User: The target is a Knr4/Smi1-like domain-containing protein from Lachnospiraceae. What is its binding site like?

Target sequence: MKEDIESKLSRFNKSTSEVLFHSEKYGDFDKYINEAISGEGFIGEDNYLLLWEKDEIEELNDAYETQEFLSDIILIGSDGGDMAYGINKNGDYIEVPFIGMDDSEVAVVAANFEELIMFVAKKD

Starting minibinder, 68 residues: MRLEDADLSGLSPGTQRQLRRLPGGRERTVRELAKNVRVYSIYARHARSPAQARVYEQKRRAFERALA

Backbone model:
């Protein structure tokens, strides 16, 4: 299990930044965001994962107007294309389209980082 | 502007499908396109390399063309 996850992460560059997330607007998420991994690269053979740096997250959520279209979710990254990843108030990872973003399109995909990596590795 | 008249060159097939599926009218489409111009400007500013910045800038321009 752990060795399999490390193999899937072999081309994923984890961030070494020690900048912490802090936001008045998204403060309910501070713990989840500060515990989350940031970085970018490929998971397994062909599946890209981008998890934004902590100092980009508020600005990008503002630009995407996340609070307008989604309830109790902060976006944290993407598949490098059309799908966003986020964290909900329960600390679960979610997936939602960037264009047409709406609560009805949200899917919970993982309860933790390792499950997210397994999900990303198995995507089309 | 109508989506079938927009210049969507440079947008991925997935992005084009999402745009075509939007439930709203012209106003929602314009809003989504404008959001992506802003987002790719942010990505370009934070890019880790000139090559990456160029990719993000090309995507930003593709959304601007669709918006025009």

Advisor: The target's site spans helices, loops and strands. It mixes acidic residues, including Glu59, Glu65 and Asp82, with hydrophobic ones such as Trp52, Leu60, Tyr64 and Ile99. Every structure and binding outcome here is computed rather than measured.

User: Binder Ile42, in helix 2, rests against target Glu59 and Leu60. Is Ile42→Ala predicted to make a better binder?

Advisor: No, it is predicted to be worse, with no reliable bound arrangement. Alanine is probably too small to cover this patch. The starting sequence remains the working design.

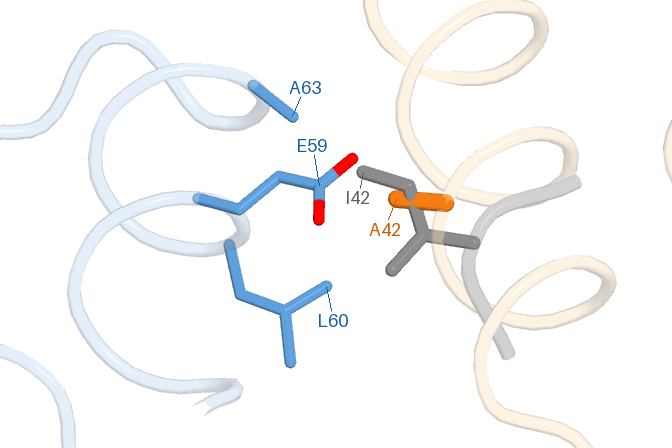
Ile42→Ala near target Glu59, Leu60 and Ala63, with the old side chain gray, the new one orange and target residues blue. Here and below, any dashes link polar atoms that lie close in one sampled model; only those that persist from model to model count as bonds in the text.

User: On the same helix, Arg45 forms a salt bridge with target Glu59. Rate Arg45→Ala: helps, hurts, or neutral?

Advisor: Neutral, as predicted, so it is not kept. Alanine makes no lasting contact, while binder Glu32 gains a hydrogen bond to the target's Gly100 backbone. The bridge seems dispensable.

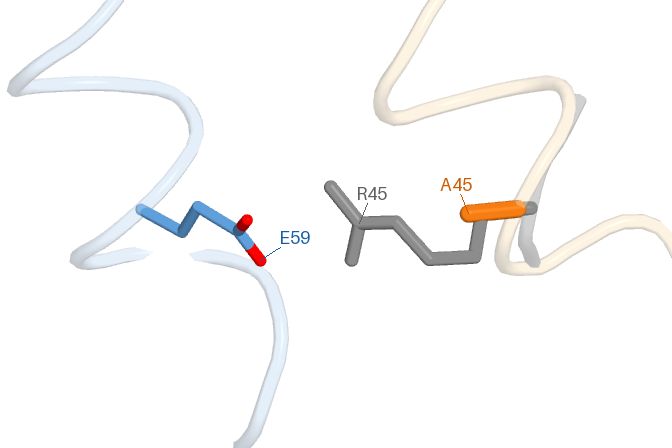
Arg45→Ala beside target Glu59.

User: Binder Val39, also in helix 2, sits against target Ala63 and Tyr64. With Val39→Tyr, would the complex be more or less stable?

Advisor: Less stable in the prediction, and the edit is dropped. No dependable placement emerges, perhaps because the ring crowds a space suited to valine.

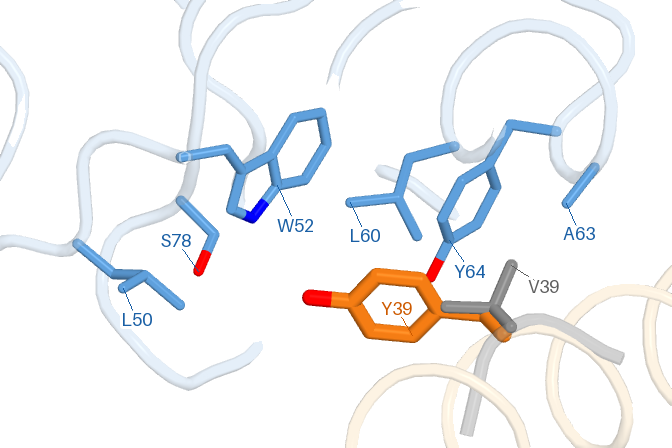
Val39→Tyr with target Trp52, Leu60, Ala63 and Tyr64.

User: Arg28, in binder helix 2, leans on target Phe69. Does Arg28→Val damage the interface?

Advisor: Yes, predicted binding suffers, so arginine stays. The binder's position becomes uncertain, and valine may be too short to reach the ring.

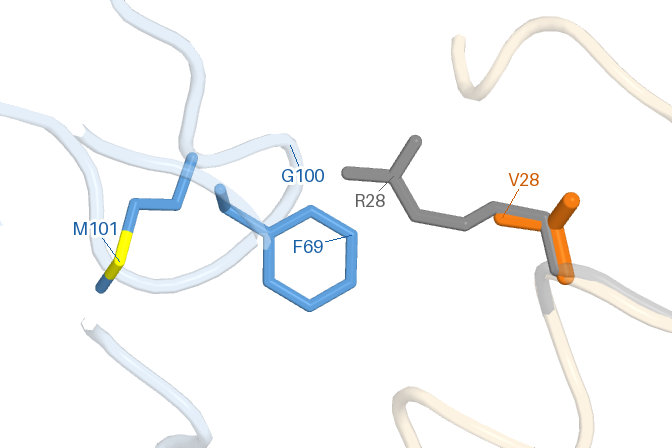
Arg28→Val near target Phe69, Gly100 and Met101.

User: Tyr43, in binder helix 2, touches target Trp52 and Leu60 and hydrogen-bonds to that tryptophan. With Tyr43→His, does the binder become less sticky?

Advisor: No, it is predicted to be stickier, and this becomes the working design. Histidine touches the same pair but hydrogen-bonds to target Tyr64. Binder Phe63 now meets target Ile99, while binder Arg38 loses its hydrogen bond to the target's Ala63 backbone. The smaller polar ring may fit better among these aromatics.

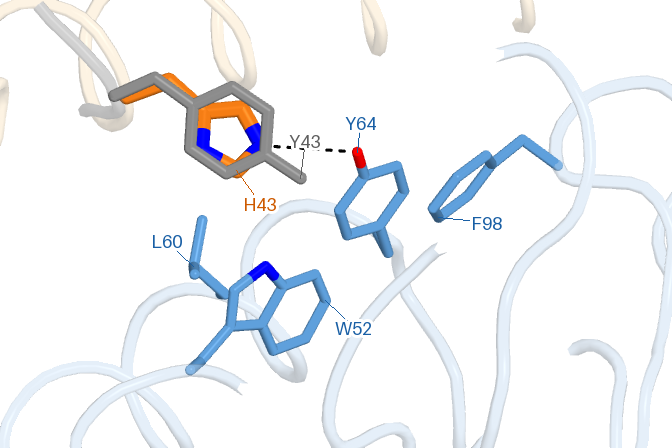
Tyr43→His among target Trp52, Leu60, Tyr64 and Phe98.

User: Gln18, in binder helix 1, lies against target Asp82 and Ile99. Does Gln18→Val tend to improve or spoil binding?

Advisor: It tends to spoil predicted binding, so glutamine stays. Valine touches only Ile99. Binder Thr15 also loses its hydrogen bond to Asp82, and binder Leu22 its contact with Ile99, suggesting that glutamine helps seat this whole stretch.

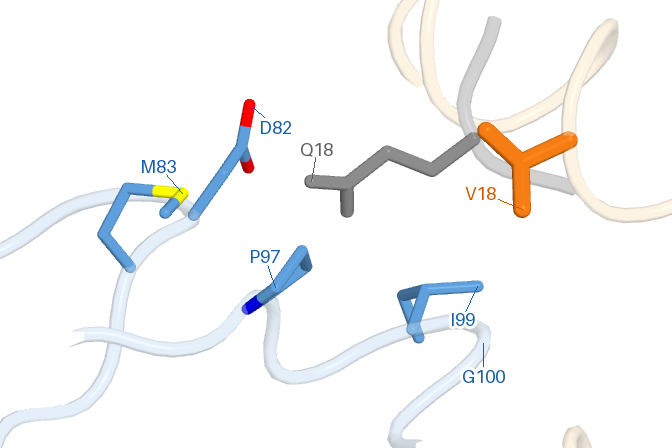
Gln18→Val near target Asp82, Pro97 and Ile99.

User: Lys35, in binder helix 2, lies along target Tyr64 and Glu65 and hydrogen-bonds to the Tyr64 backbone. Is Lys35→His predicted to bind better?

Advisor: No, it is predicted to be far worse and is discarded. There is no trustworthy bound structure, but histidine probably cannot match lysine's flexible reach to the backbone.

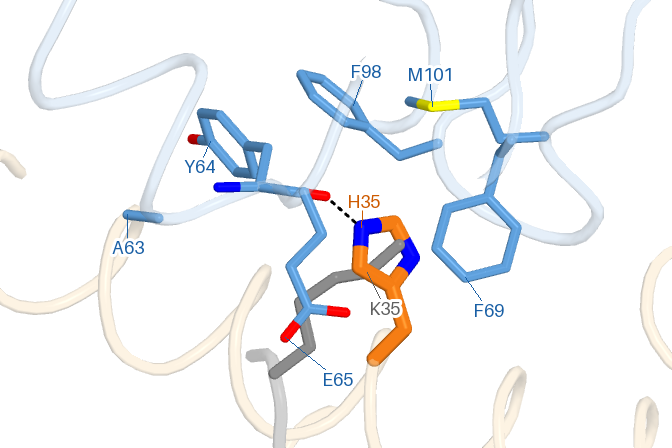
Lys35→His near target Tyr64, Glu65 and Phe69.

User: In binder helix 2, Ile42 touches target Glu59 and Leu60, while His46 touches target Glu56 and hydrogen-bonds to Glu59. Gln52, in binder helix 3, has no stable contact. Rate Ile42→Val, His46→Arg and Gln52→His together: helps, hurts, or neutral?

Advisor: The combination is predicted to help, and all three enter the working design. Val42 keeps isoleucine's contacts. Arg46 still touches Glu56, forms salt bridges with target Asp55, Glu56 and Glu59, and hydrogen-bonds to the Asp55 backbone. His52 hydrogen-bonds to target Glu40. A positive charge plausibly suits this acidic cluster, though no single edit can take the credit.

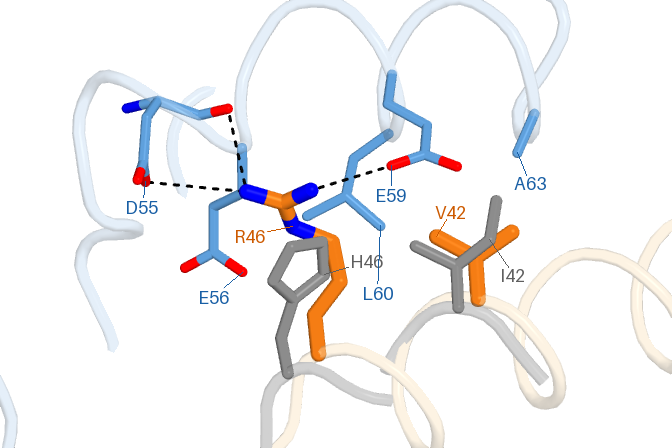
His46→Arg and Ile42→Val with target Asp55, Glu56, Glu59 and Leu60.

User: Thr15, in binder helix 1, hydrogen-bonds to target Asp82 through its side chain and backbone. Would Thr15→Phe make the complex more or less stable?

Advisor: More stable, as modelled, and the edit is carried forward. The ring lies against target Asp82, Phe98 and Ile99. Binder Gln18 gains a hydrogen bond to Asp82 and contact with target Pro97, and binder His52 settles against target Glu40. Burying hydrophobic surface probably outweighs the lost hydrogen bonds.

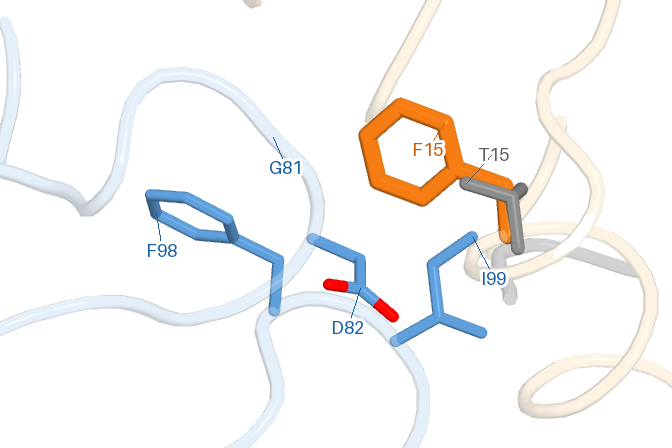
Thr15→Phe with target Asp82, Phe98 and Ile99.

User: In this working design, binder Lys35 still touches target Tyr64 and Glu65 and keeps its backbone bond. Does Lys35→His damage the interface here?

Advisor: Yes, predicted binding again suffers badly, with no credible placement. Lysine stays, as the gains elsewhere apparently cannot replace it.

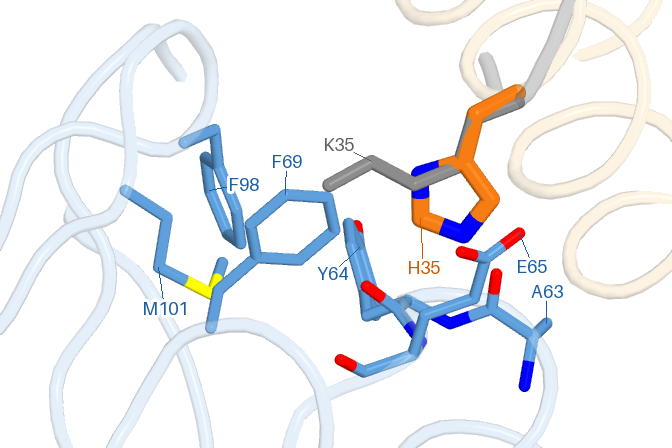
Lys35→His laid onto the earlier design's pose, near target Tyr64 and Glu65.

User: Binder Arg45 still pairs with target Glu59. With Arg45→Glu, does the binder become less sticky?

Advisor: No, it is expected to be about equally sticky, and the working design stands. Glutamate puts a like charge near Glu59, so the contacts do not explain the tolerance. As with alanine, this position seems to matter little.

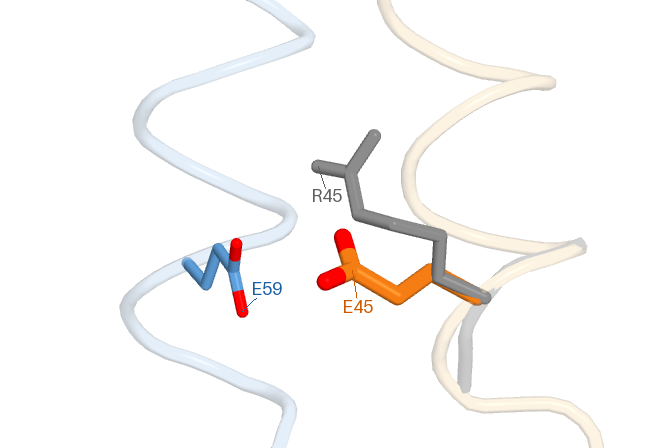
Arg45→Glu beside target Glu59.

User: In binder helix 1, Gly14 grazes target Asp82 and Leu19 rests on target Ile99. Asn36, in binder helix 2, just brushes Ile99. Do Gly14→Lys, Leu19→Tyr and Asn36→Trp together improve or spoil binding?

Advisor: They are predicted to spoil it severely and are dropped. No convincing complex emerges. Added bulk may crowd the target's loops, but the individual effects cannot be separated.

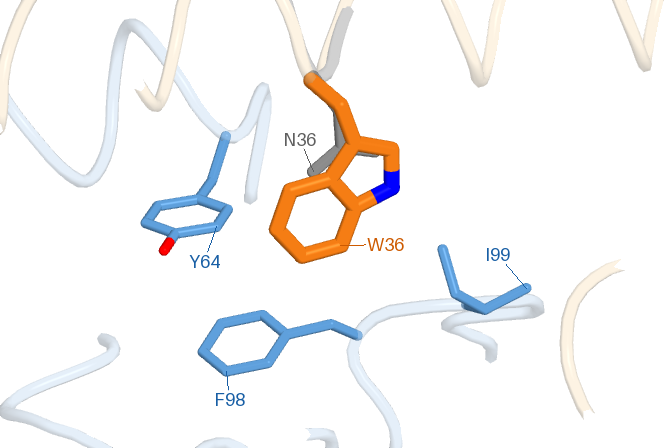
Asn36→Trp near target Tyr64, Phe98 and Ile99.

User: Binder Phe15 covers target Asp82, Phe98 and Ile99. Binder Gln18 hydrogen-bonds to Asp82 and the backbones of Asp82 and Ile99, and the binder's loop residue Arg48 forms a salt bridge with target Glu53. Is a design with Phe15→Tyr, Gln18→Met and Arg48→Tyr predicted to bind better?

Advisor: No, it is predicted to be far worse and is set aside. Its placement is unresolved. Losing the hydrogen bonds and salt bridge could contribute, although no edit is isolated.

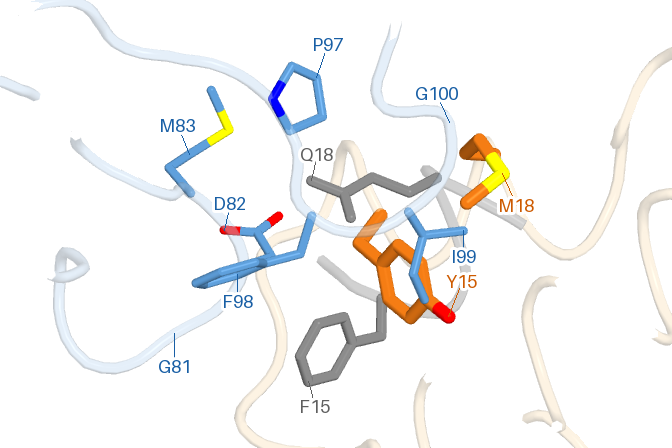
Gln18→Met and Phe15→Tyr laid onto the earlier design's pose, near target Asp82, Phe98 and Ile99.

User: Arg21, in binder helix 1, makes a salt bridge with target Glu105. Rate Arg21→Asn: helps, hurts, or neutral?

Advisor: Neutral in the prediction, so it is not adopted. Asparagine finds no consistent partner, which suggests the bridge adds little.

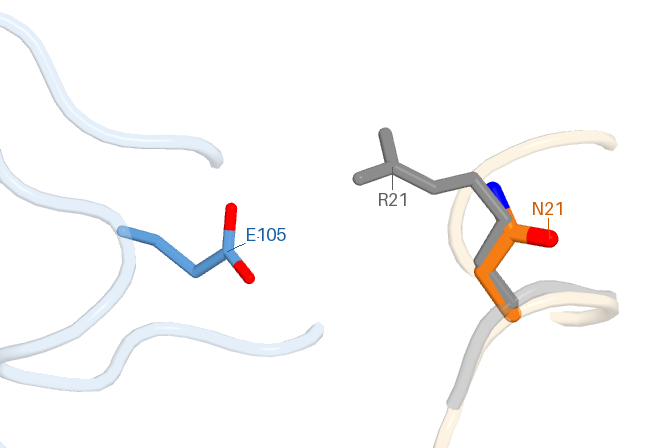
Arg21→Asn beside target Glu105.

User: Arg31, in binder helix 2, pairs with target Glu65 and Glu68 and touches Phe69. Binder Lys35 bonds to the target's Tyr64 backbone, and binder Arg48 pairs with target Glu53. With Arg31→Glu, Lys35→Tyr and Arg48→Asp, would the complex be more or less stable?

Advisor: Far less stable, as computed, so none is kept. The binder cannot be placed reliably. Acids facing acids probably repel, and losing Lys35 may be costly by itself, but each edit's share is unknown.

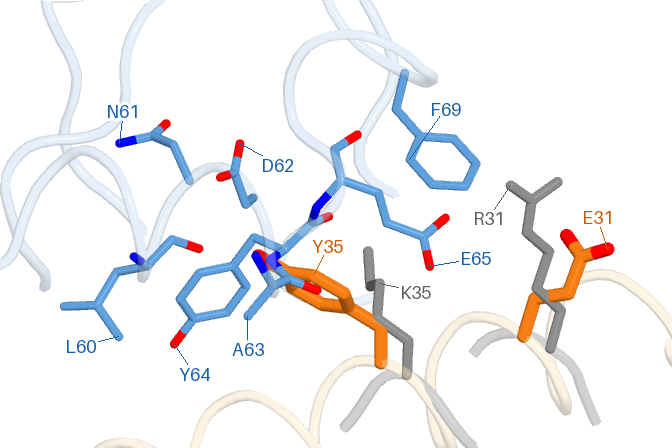
Lys35→Tyr and Arg31→Glu laid onto the earlier design's pose, near target Tyr64, Glu65 and Phe69.

User: Binder Arg21 retains its bridge to target Glu105. Does Arg21→Met damage the interface?

Advisor: No, predicted binding holds about level, and the working design is unchanged. Methionine makes no persistent contact, again suggesting an optional bridge.

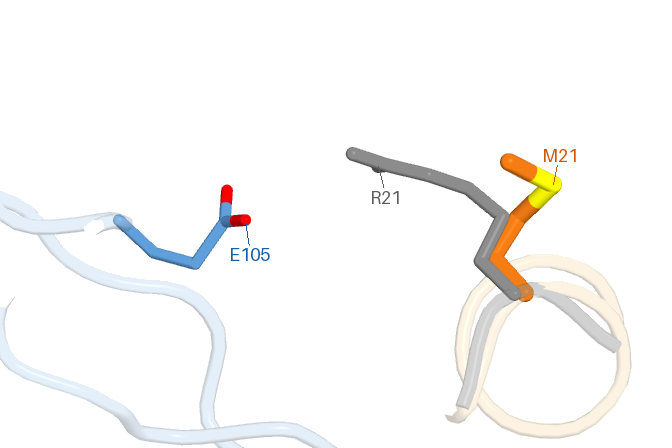
Arg21→Met beside target Glu105.

User: Which design comes out best overall?

Advisor: The one carrying Thr15→Phe, Ile42→Val, Tyr43→His, His46→Arg and Gln52→His. It is predicted to bind far better than the start, with a confidently modelled interface.

Final sequence: MRLEDADLSGLSPGFQRQLRRLPGGRERTVRELAKNVRVYSVHARRARSPAHARVYEQKRRAFERALA

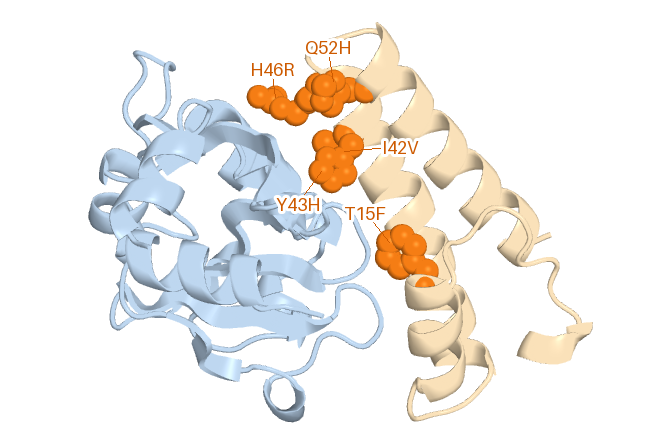
The whole final complex, with the target pale blue, the binder pale orange and side chains that differ from the start as orange spheres.

User: What does this target want from a binder?

Advisor: The predictions favor lysine at binder position 35, reaching the target's Tyr64 backbone. Nearby, they favor compact side chains against the target's Trp52, Leu60 and Tyr64 patch: valine at 39, valine or isoleucine at 42, and histidine at 43. Around target Asp82 and Ile99, they favor phenylalanine at 15 and a hydrogen-bonding glutamine at 18. Arginines at binder positions 31, 46 and 48 and histidine at 52 appear to suit the target's acids, though that evidence comes from combined edits.

Binder positions 21 and 45 tolerate the replacements tried, so not every salt bridge seems to matter. The predictions disfavor histidine at 35, valine at 18 or 28, alanine at 42 and tyrosine at 39, along with combinations that enlarge 14, 19 and 36 or put acids at 31 and 48.